The target was HicB, annotated as a pilus assembly protein, and the binder was a 66-residue minibinder with two helices.

Target sequence: MVERLFLLRQWGTVIVPYSYFKEMDMKVTVIMEKASDGYYSCFVEEDLPGFGLAGYGDTAESAKEDMMKAYEEIKEMQAEEGKEVPELEFSYKYDMQSFFNYFSFLNVTKVAELAGINASLMRQYTSGVTTAGQKQYDKIRVAVERISKELSAATF

Starting binder sequence: MKRPPPLPPDARPAEVAHALRPQREANPGVPVEDLLAPEGMSPEQRKYWKNHAYTNRLRARHRARQ

Folding the sequences together gives this model.
């Protein structure tokens, strides 16, 4: 890293490589939800300059893929028109149904146990029979953070 | 093409997509901005509608260049 700080010294000025200074990506939140018709929808919550981003699919994964394809297509069109499209850093905010659909390898009952949520009630959330309140989402967030830390610390 | 009934003011953005799905499926070549949006959309539902309209318009232009 440090060695790359001196790549362009043609007149005594040290030029910091751009990879050392992270480009200012625009941070955006993608809302991932399952609609009442059984299809998954996602969209960027923030206002974007001259465009929007959304996706649809039969699964949470395919909805995200559809949105990402739209993003790549928009970048190509805007570039040809000489318009700048910001580089985006995506964060994802899931409802219960889209979360467990996307992370389908997770055991819903075991995640509920870690979160301190009754397993029967959690199944109601993931089936859409009952809507969870913010307190239940907070419990899931904490449980998922714990799982993520333990997985990151594991090795083979 | 029939205009969907009004959505509840607190309906989530995904429900806007649900309301438009029959039109989109029946009219695959029609841009979303030319579909009949529900009347009385909340500000958040209108923001979602705009995002879809802009997204679909640019994607249609991209496909036409292919």
């Amino acid at each position: 890293m440090v060695e790359r700080l001196f790549l362009l010294r043609q007149w005594g000025t040290v030029i910091v490589p751009y990879s050392y200074f992270k480009e200012m990506d625009m941070k955006v939140t993608v809302i991932m939800e399952k609609a009442s018709d059984g299809y998954y929808s996602c969209f960027v919550e923030e206002d974007l300059p001259g465009f929007g981003l959304a996706g649809y699919g039969d699964t949470a994964e395919s909805a995200k893929e559809d949105m990402m394809k739209a993003y790549e297509e928009i970048k190509e069109m805007q570039a040809e028109e000489g318009k700048e499209v910001p580089e985006l850093e995506f964060s994802y905010k899931y409802d219960m149904q889209s979360f467990f659909n996307y992370f389908s390898f997770l055991n819903v009952t075991k995640v509920a146990e870690l979160a301190g949520i009754n397993a029967s009630l959690m199944r109601q959330y993931t089936s859409g029979v009952t809507t969870a309140g913010q307190k239940q989402y907070d419990k899931i967030r904490v449980a998922v953070e714990r799982i993520s830390k333990e997985l990151s610390a594991a090795t083979f | 093409m029939k205009r969907p009934p009004p959505l509840p003011p607190d309906a989530r953005p995904a429900e806007v997509a649900h309301a438009l799905r029959p039109q989109r499926e029946a009219n695959p070549g029609v841009p979303v901005e030319d579909l009949l949006a529900p009347e009385g959309m909340s500000p958040e539902q209108r923001k979602y509608w705009k995002n879809h309209a802009y997204t679909n318009r640019l994607r249609a232009r991209h496909r036409a260049r292919q």

The site on HicB spanned strands bearing E33, A35 and the aromatic Y39, F43 and Y56, a loop running from G50 to L53, and a helical face where the nonpolar I74 and M77 lay among acidic residues.

All structures and binding outcomes described here were computed predictions, not measurements. Each design was made from the best design so far and compared with it, and its substitutions were carried forward only if it ranked higher.

## Design 1: positions 21 and 48

The first design combined R to A at position 21, in the binder's first helix, with Y to R at position 48, in its second. The starting binder had no reliable placement on HicB, so neither residue had known partners. Taken together, the substitutions were predicted to disfavor binding and were dropped. The variant could not be placed reliably either, leaving no contacts to explain the result.

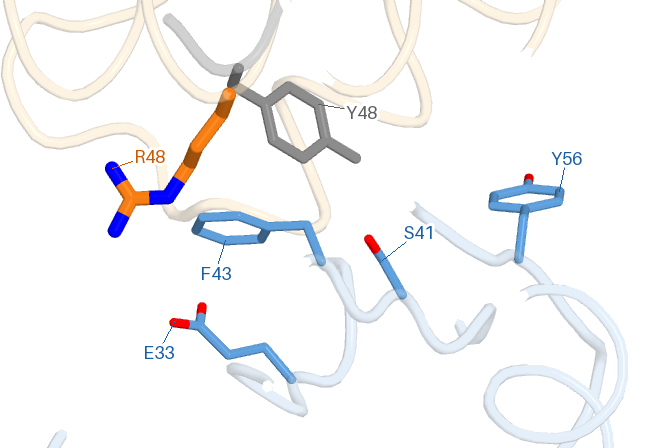
Y to R at binder position 48 near target E33, S41, F43 and Y56, with the old side chain gray, the new one orange and target residues blue. Here and below, any dashes link polar atoms that lie close in one sampled model; the discussion ignores those that don't recur across predictions.

## Design 2: position 22

Next came P to L at position 22, in the first helix, where the proline had no assignable contacts. Computationally, this binder bound more favorably than the start and became the best design so far. L22 made no consistent contact with HicB, so the benefit was probably indirect. Proline lacks the backbone NH used in helical hydrogen bonding, and leucine may have steadied the helix.

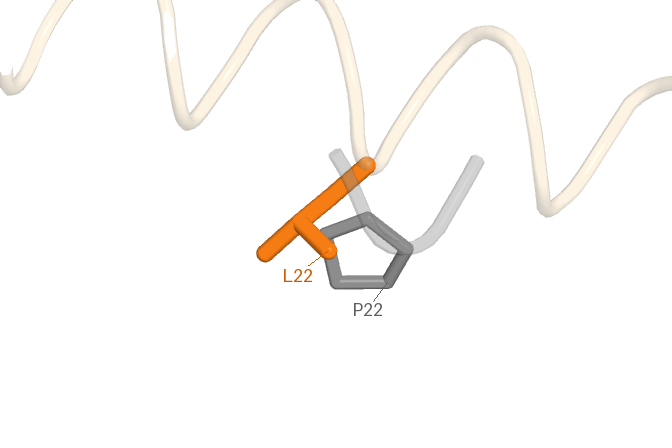
P to L at binder position 22, with no target residue near enough to be drawn.

## Design 3: position 12

The substitution R to W at position 12 changed a binder loop residue that formed salt bridges with target E33 and D95 and a hydrogen bond to the backbone of K34. With tryptophan, the binder was predicted to bind less tightly, and R12 stayed. The variant had no dependable pose, plausibly because a neutral ring could not replace arginine's pairing with the acids.

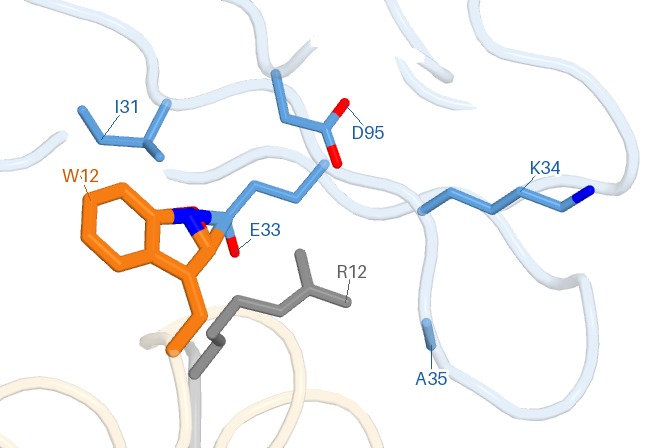
R to W at binder position 12, with target I31, E33, K34, A35 and D95.

## Design 4: position 12

R to E at position 12 reversed the charge of the same residue, the partner of target E33 and D95. In silico, affinity declined sharply relative to the best design so far, and the substitution was discarded. No clear binding mode emerged. Like tryptophan, glutamate removed the positive charge, and it probably added repulsion as well.

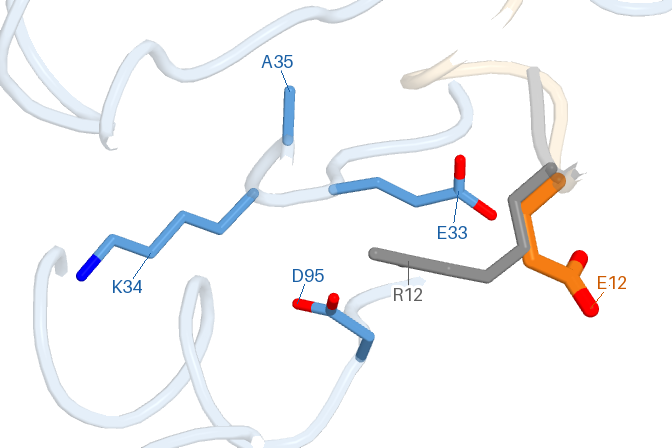
R to E at binder position 12, with target E33, K34, A35 and D95.

## Design 5: position 21

In the first helix, R to P at position 21 replaced an arginine that formed a salt bridge with target D37 and rested against Y39. Where this substitution was made, predicted affinity fell steeply, so it was not kept. The model gave no trustworthy pose. Proline could not reach as far as arginine and may also have distorted the helix.

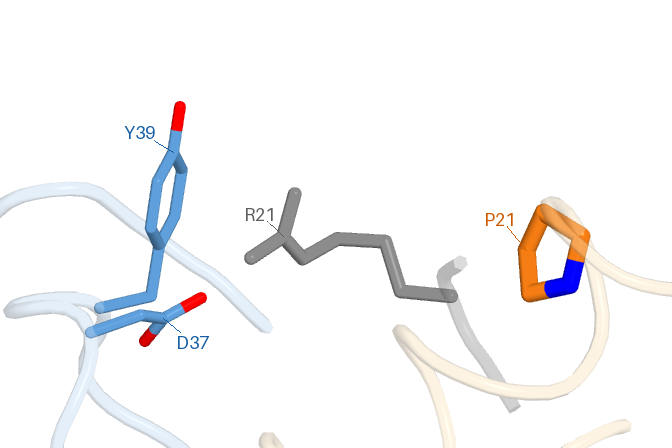
R to P at binder position 21, overlaid on the earlier design's pose, with target D37 and Y39.

## Design 6: positions 15 and 59

This design paired E to I at position 15 with R to A at position 59. In the first helix, E15 lay against target A35 and hydrogen-bonded to the side chain and backbone of S36. In the second, R59 formed salt bridges with target D66 and E73, touched A70 and sat near the like-charged K69. Modelled with the target, the variant seemed a far weaker binder and was set aside. Its placement was uncertain. Lost polar contacts were a likely cause, but the effects of the two substitutions could not be separated.

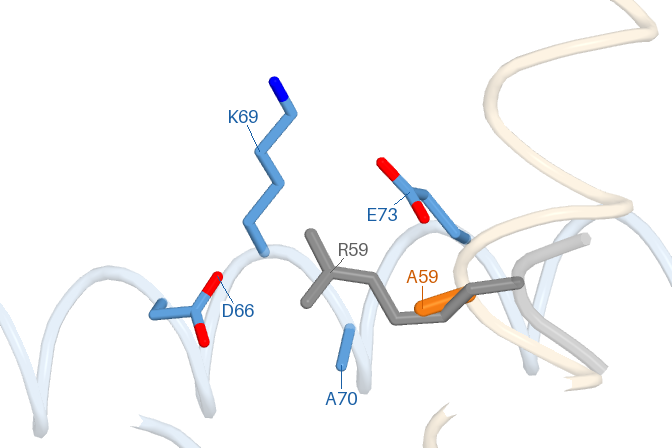
R to A at binder position 59, overlaid on the earlier design's pose, with target D66, K69, A70 and E73.

## Design 7: position 62

H to N at position 62 altered a second-helix residue that leaned on target E73 and E76 and hydrogen-bonded to the latter. Taken on its own, the substitution appeared binding-neutral in the model, and H62 remained. Asparagine only grazed target E73, E76 and M77, and binder R65 lost its salt bridge to target E81. These contacts near the binder's end apparently contributed little on balance.

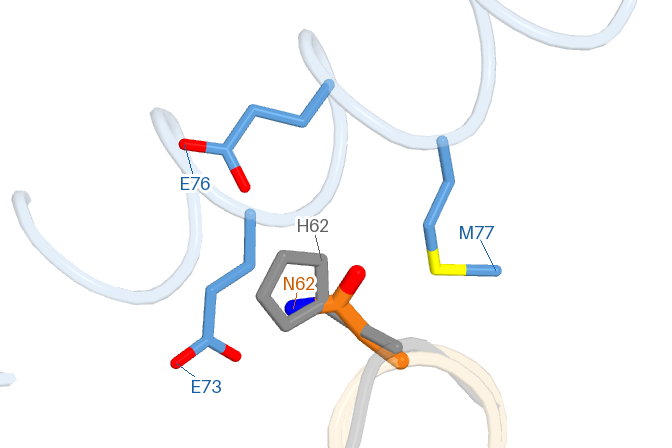
H to N at binder position 62, with target E73, E76 and M77.

## Design 8: position 58

L to A at position 58 shortened a second-helix side chain that nestled against target F51 and I74. Computationally, this binder bound comparably to the best design so far, which kept its place. Alanine still reached I74 but not F51. Binder Y54 also lost touch with target F51, while binder R59 no longer sat near target K69. Reduced repulsion may have offset the lost packing.

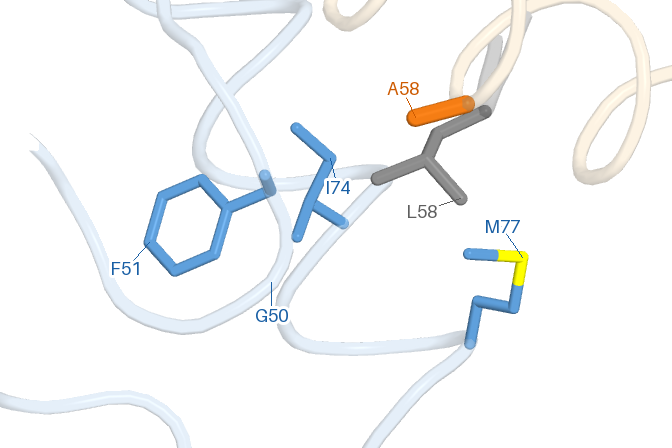
L to A at binder position 58, with target G50, F51, I74 and M77.

## Design 9: position 55

T to V at position 55 exchanged a hydroxyl for a methyl group in the second helix. The threonine hydrogen-bonded to the target backbone at G52, L53 and A54 and packed against L53 and A54. With valine, the binder was predicted to bind about as tightly, so T55 stayed. Valine kept the packing without the hydrogen bonds. Binder R12 and Y54 gained packing against target E33 and G52, respectively, and binder L58 left target F51. Shape may have mattered more here than polarity.

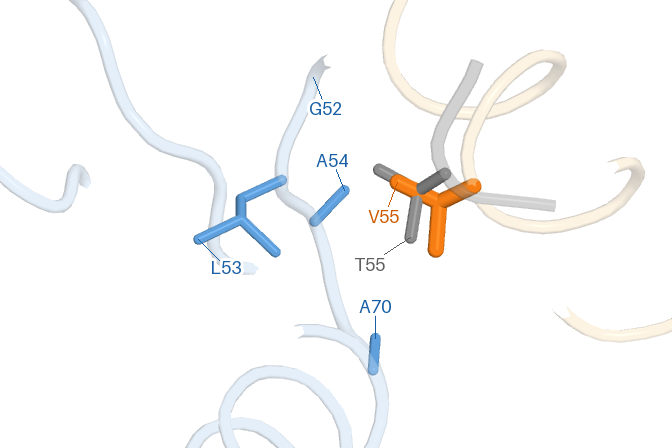
T to V at binder position 55, with target G52, L53, A54 and A70.

## Design 10: position 15

E to Y at position 15 replaced the first-helix glutamate that touched target A35 and hydrogen-bonded to S36. In silico, affinity dropped far below that of the best design so far, and E15 was retained. The variant lacked a reliable pose. A carboxylate can accept hydrogen bonds from a serine's hydroxyl and backbone together, an arrangement that neither tyrosine nor the earlier isoleucine was likely to reproduce.

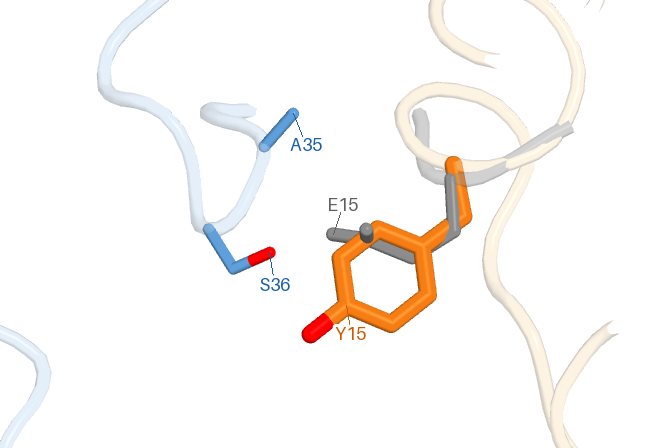
E to Y at binder position 15, overlaid on the earlier design's pose, with target A35 and S36.

## Design 11: position 59

R to E at position 59 reversed the charge of the second-helix residue that bridged target D66 and E73, beside K69 and A70. Where this substitution was made, computed affinity fell, and it was dropped. No pose was convincing. Although target K69 might have suited a glutamate, the neighboring acids probably made a positive charge the better match.

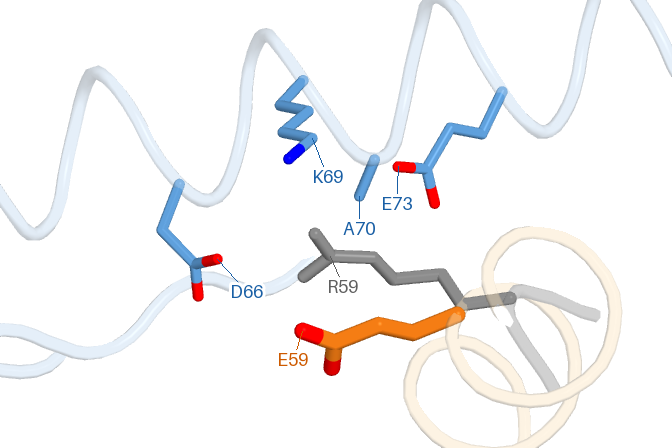
R to E at binder position 59, overlaid on the earlier design's pose, with target D66, K69, A70 and E73.

## Design 12: positions 18 and 54

This design joined H to G at position 18 with Y to E at position 54. H18, in the first helix, touched and hydrogen-bonded to target D37, while Y54, in the second, lay against target F51. Modelled in complex, the variant seemed a stronger binder, and both substitutions were carried forward alongside L22. G18 had no persistent target contact, E54 still met F51, and binder R12 gained packing against target E33. These contacts did not readily explain the gain, and neither substitution could be credited alone.

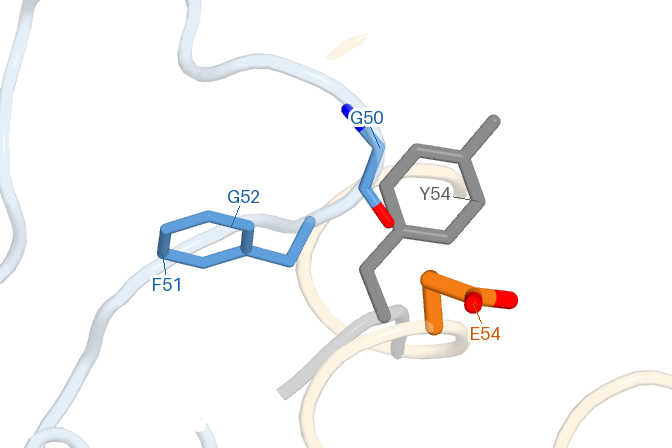
Y to E at binder position 54, with target G50, F51 and G52.

## Design 13: position 51

N to V at position 51 changed a second-helix residue that only brushed target G52. Taken on its own, the substitution was predicted to favor binding strongly, giving a new best design so far. Valine packed against target F43 and G52, and binder E54 gained a hydrogen bond to the G52 backbone. Binder R12 traded its packing against target E33 for a hydrogen bond to the K34 backbone and a salt bridge with D95. A compact nonpolar side chain probably suited the F43 ring better than an amide did, and may have helped seat the whole binder.

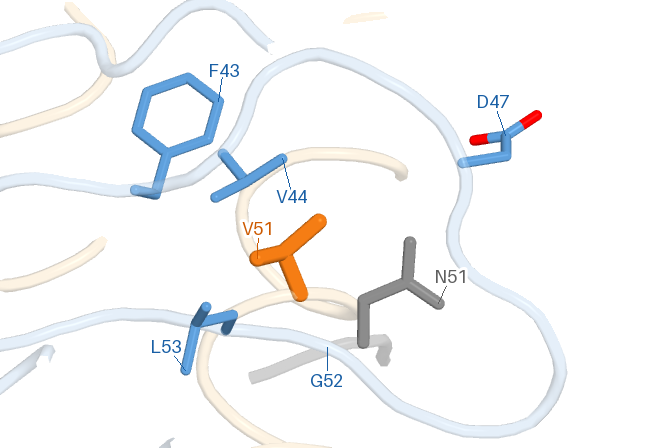
N to V at binder position 51, with target F43, V44, D47, G52 and L53.

## Design 14: position 61

R to L at position 61 replaced a second-helix arginine that rested on target M77 and formed a salt bridge with E81. Computationally, this binder bound about as well as the best design so far and was not adopted. Leucine kept the M77 contact without the salt bridge, suggesting that nonpolar packing was enough here.

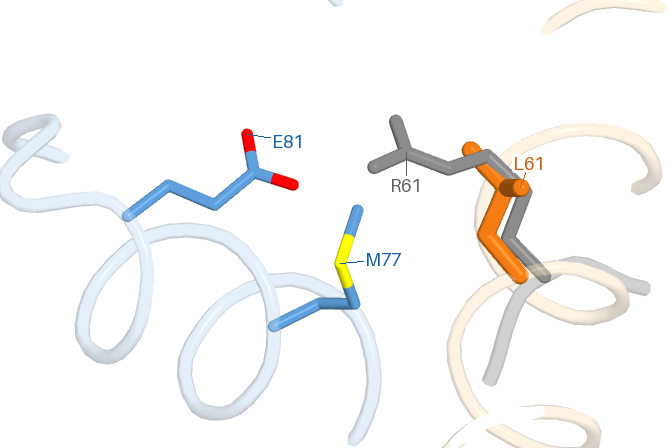
R to L at binder position 61, with target M77 and E81.

## Design 15: position 21

R to M at position 21 changed the first-helix arginine, whose contact at this stage was with target Y39. With methionine, the binder was predicted to bind much less tightly, so R21 stayed. M21 met target Y56 instead, as did binder A17. Binder H52 and N56 lost their hydrogen bonds to that tyrosine, and H52 also lost its packing there. Leaving Y39 and disturbing the contacts around Y56 probably cost more than the new packing returned.

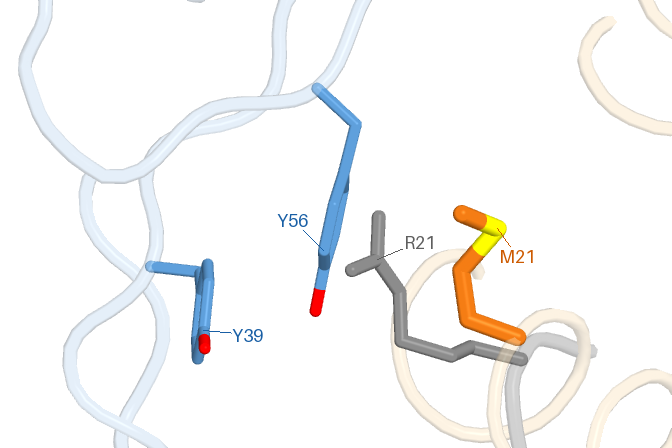
R to M at binder position 21, with target Y39 and Y56.

## Design 16: position 21

R to P at position 21 was tried again, now in a binder carrying G18, V51 and E54, where the arginine lay against target Y39. In silico, affinity declined greatly, and proline was rejected. It made no lasting target contact. Binder E15 lost its hydrogen bonds to target S36, and binder H52 switched its hydrogen bond from target Y56 to S41. As with methionine, losing Y39 appeared to unsettle other parts of the interface.

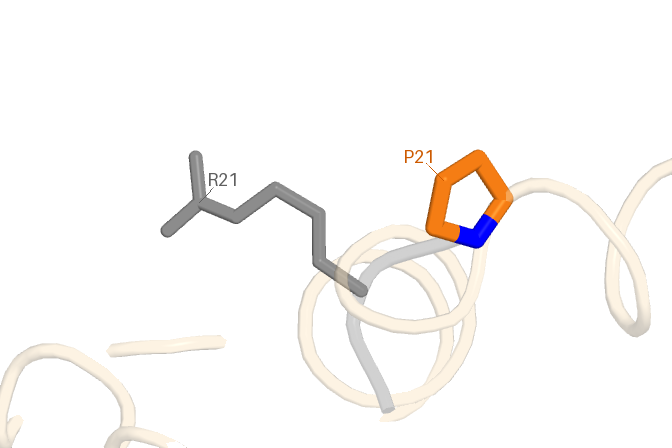
R to P at binder position 21, with the old binder overlaid on the new pose and no target residue near enough to be drawn.

## Design 17: position 14

A to F at position 14 enlarged a first-helix residue that sat against target E33 and A35 and hydrogen-bonded to E33 through its own backbone. Where this substitution was made, predicted affinity fell sharply, and A14 remained. Phenylalanine touched the same residues, but the hydrogen bond disappeared. Binder R12 lost target K34 and D95, and binder P13 lost target E33, although binder T55 gained packing against target G52. The ring probably wedged the start of the helix away from HicB.

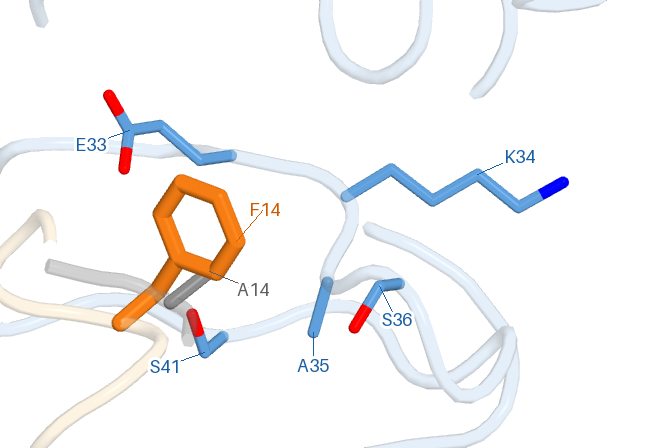
A to F at binder position 14, with target E33, K34, A35, S36 and S41.

## Design 18: position 17

A to I at position 17 added bulk to a first-helix residue in light contact with target S41 and Y56. Modelled with the target, the variant seemed a weaker binder and was not kept. Isoleucine packed against target F43 and Y56, and binder R21 also reached Y56. However, binder V51 lost its packing against target G52, E54 its hydrogen bond to that glycine, and N56 its hydrogen bond to target Y56. The added bulk may have displaced the second helix.

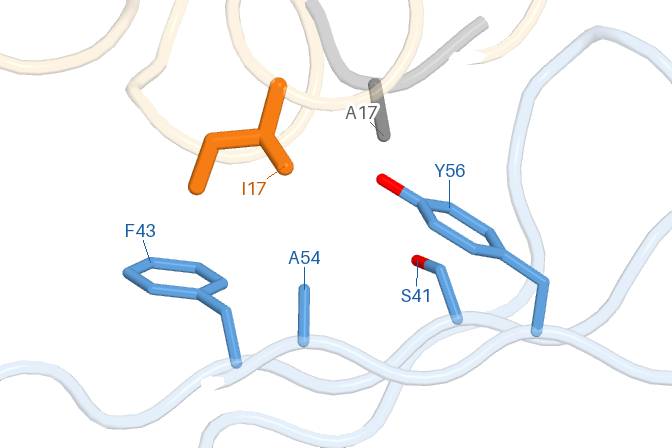
A to I at binder position 17, with target S41, F43, A54 and Y56.

## The resulting binder

Design 13 was the best overall. It carried H to G at position 18, P to L at position 22, N to V at position 51 and Y to E at position 54. It ranked far above the start in predicted binding, and its interface was modelled with confidence.

Final binder sequence: MKRPPPLPPDARPAEVAGALRLQREANPGVPVEDLLAPEGMSPEQRKYWKVHAETNRLRARHRARQ

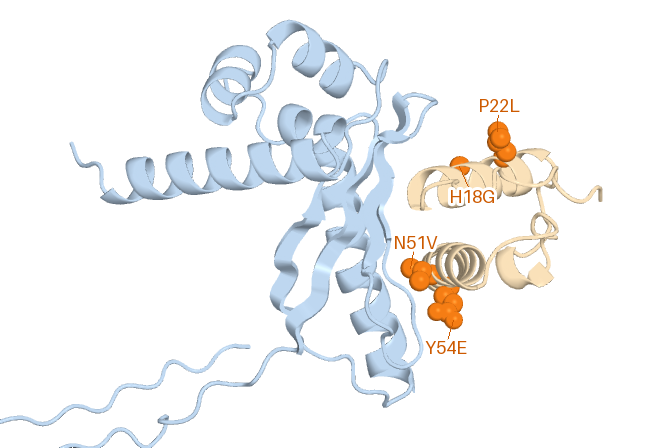
The whole final complex, with the target pale blue, the binder pale orange and the side chains that differ from the start shown as orange spheres.

## What the predictions favored

The predictions favored a binder that met HicB's acidic patches with positive charge, placing R12 near target E33 and D95 and R59 near target D66 and E73. Along the first helix, they preferred small alanines at positions 14 and 17, a glutamate at 15 to hydrogen-bond with target S36, an arginine at 21 against target Y39, and leucine over proline at 22.

On the second helix, they strongly favored a compact nonpolar residue at position 51, against target F43 and G52. Hydrogen bonds from binder H52 and N56 to target Y56 also seemed worth preserving, though neither position was varied. Positions 55, 58, 61 and 62 each tolerated the one alternative tried.

The changes to avoid, by these predictions, were charge reversal at 12 or 59, an aromatic ring at 12 or 15, proline or methionine at 21, and extra bulk at 14 or 17, where larger side chains came at the expense of contacts elsewhere in the interface.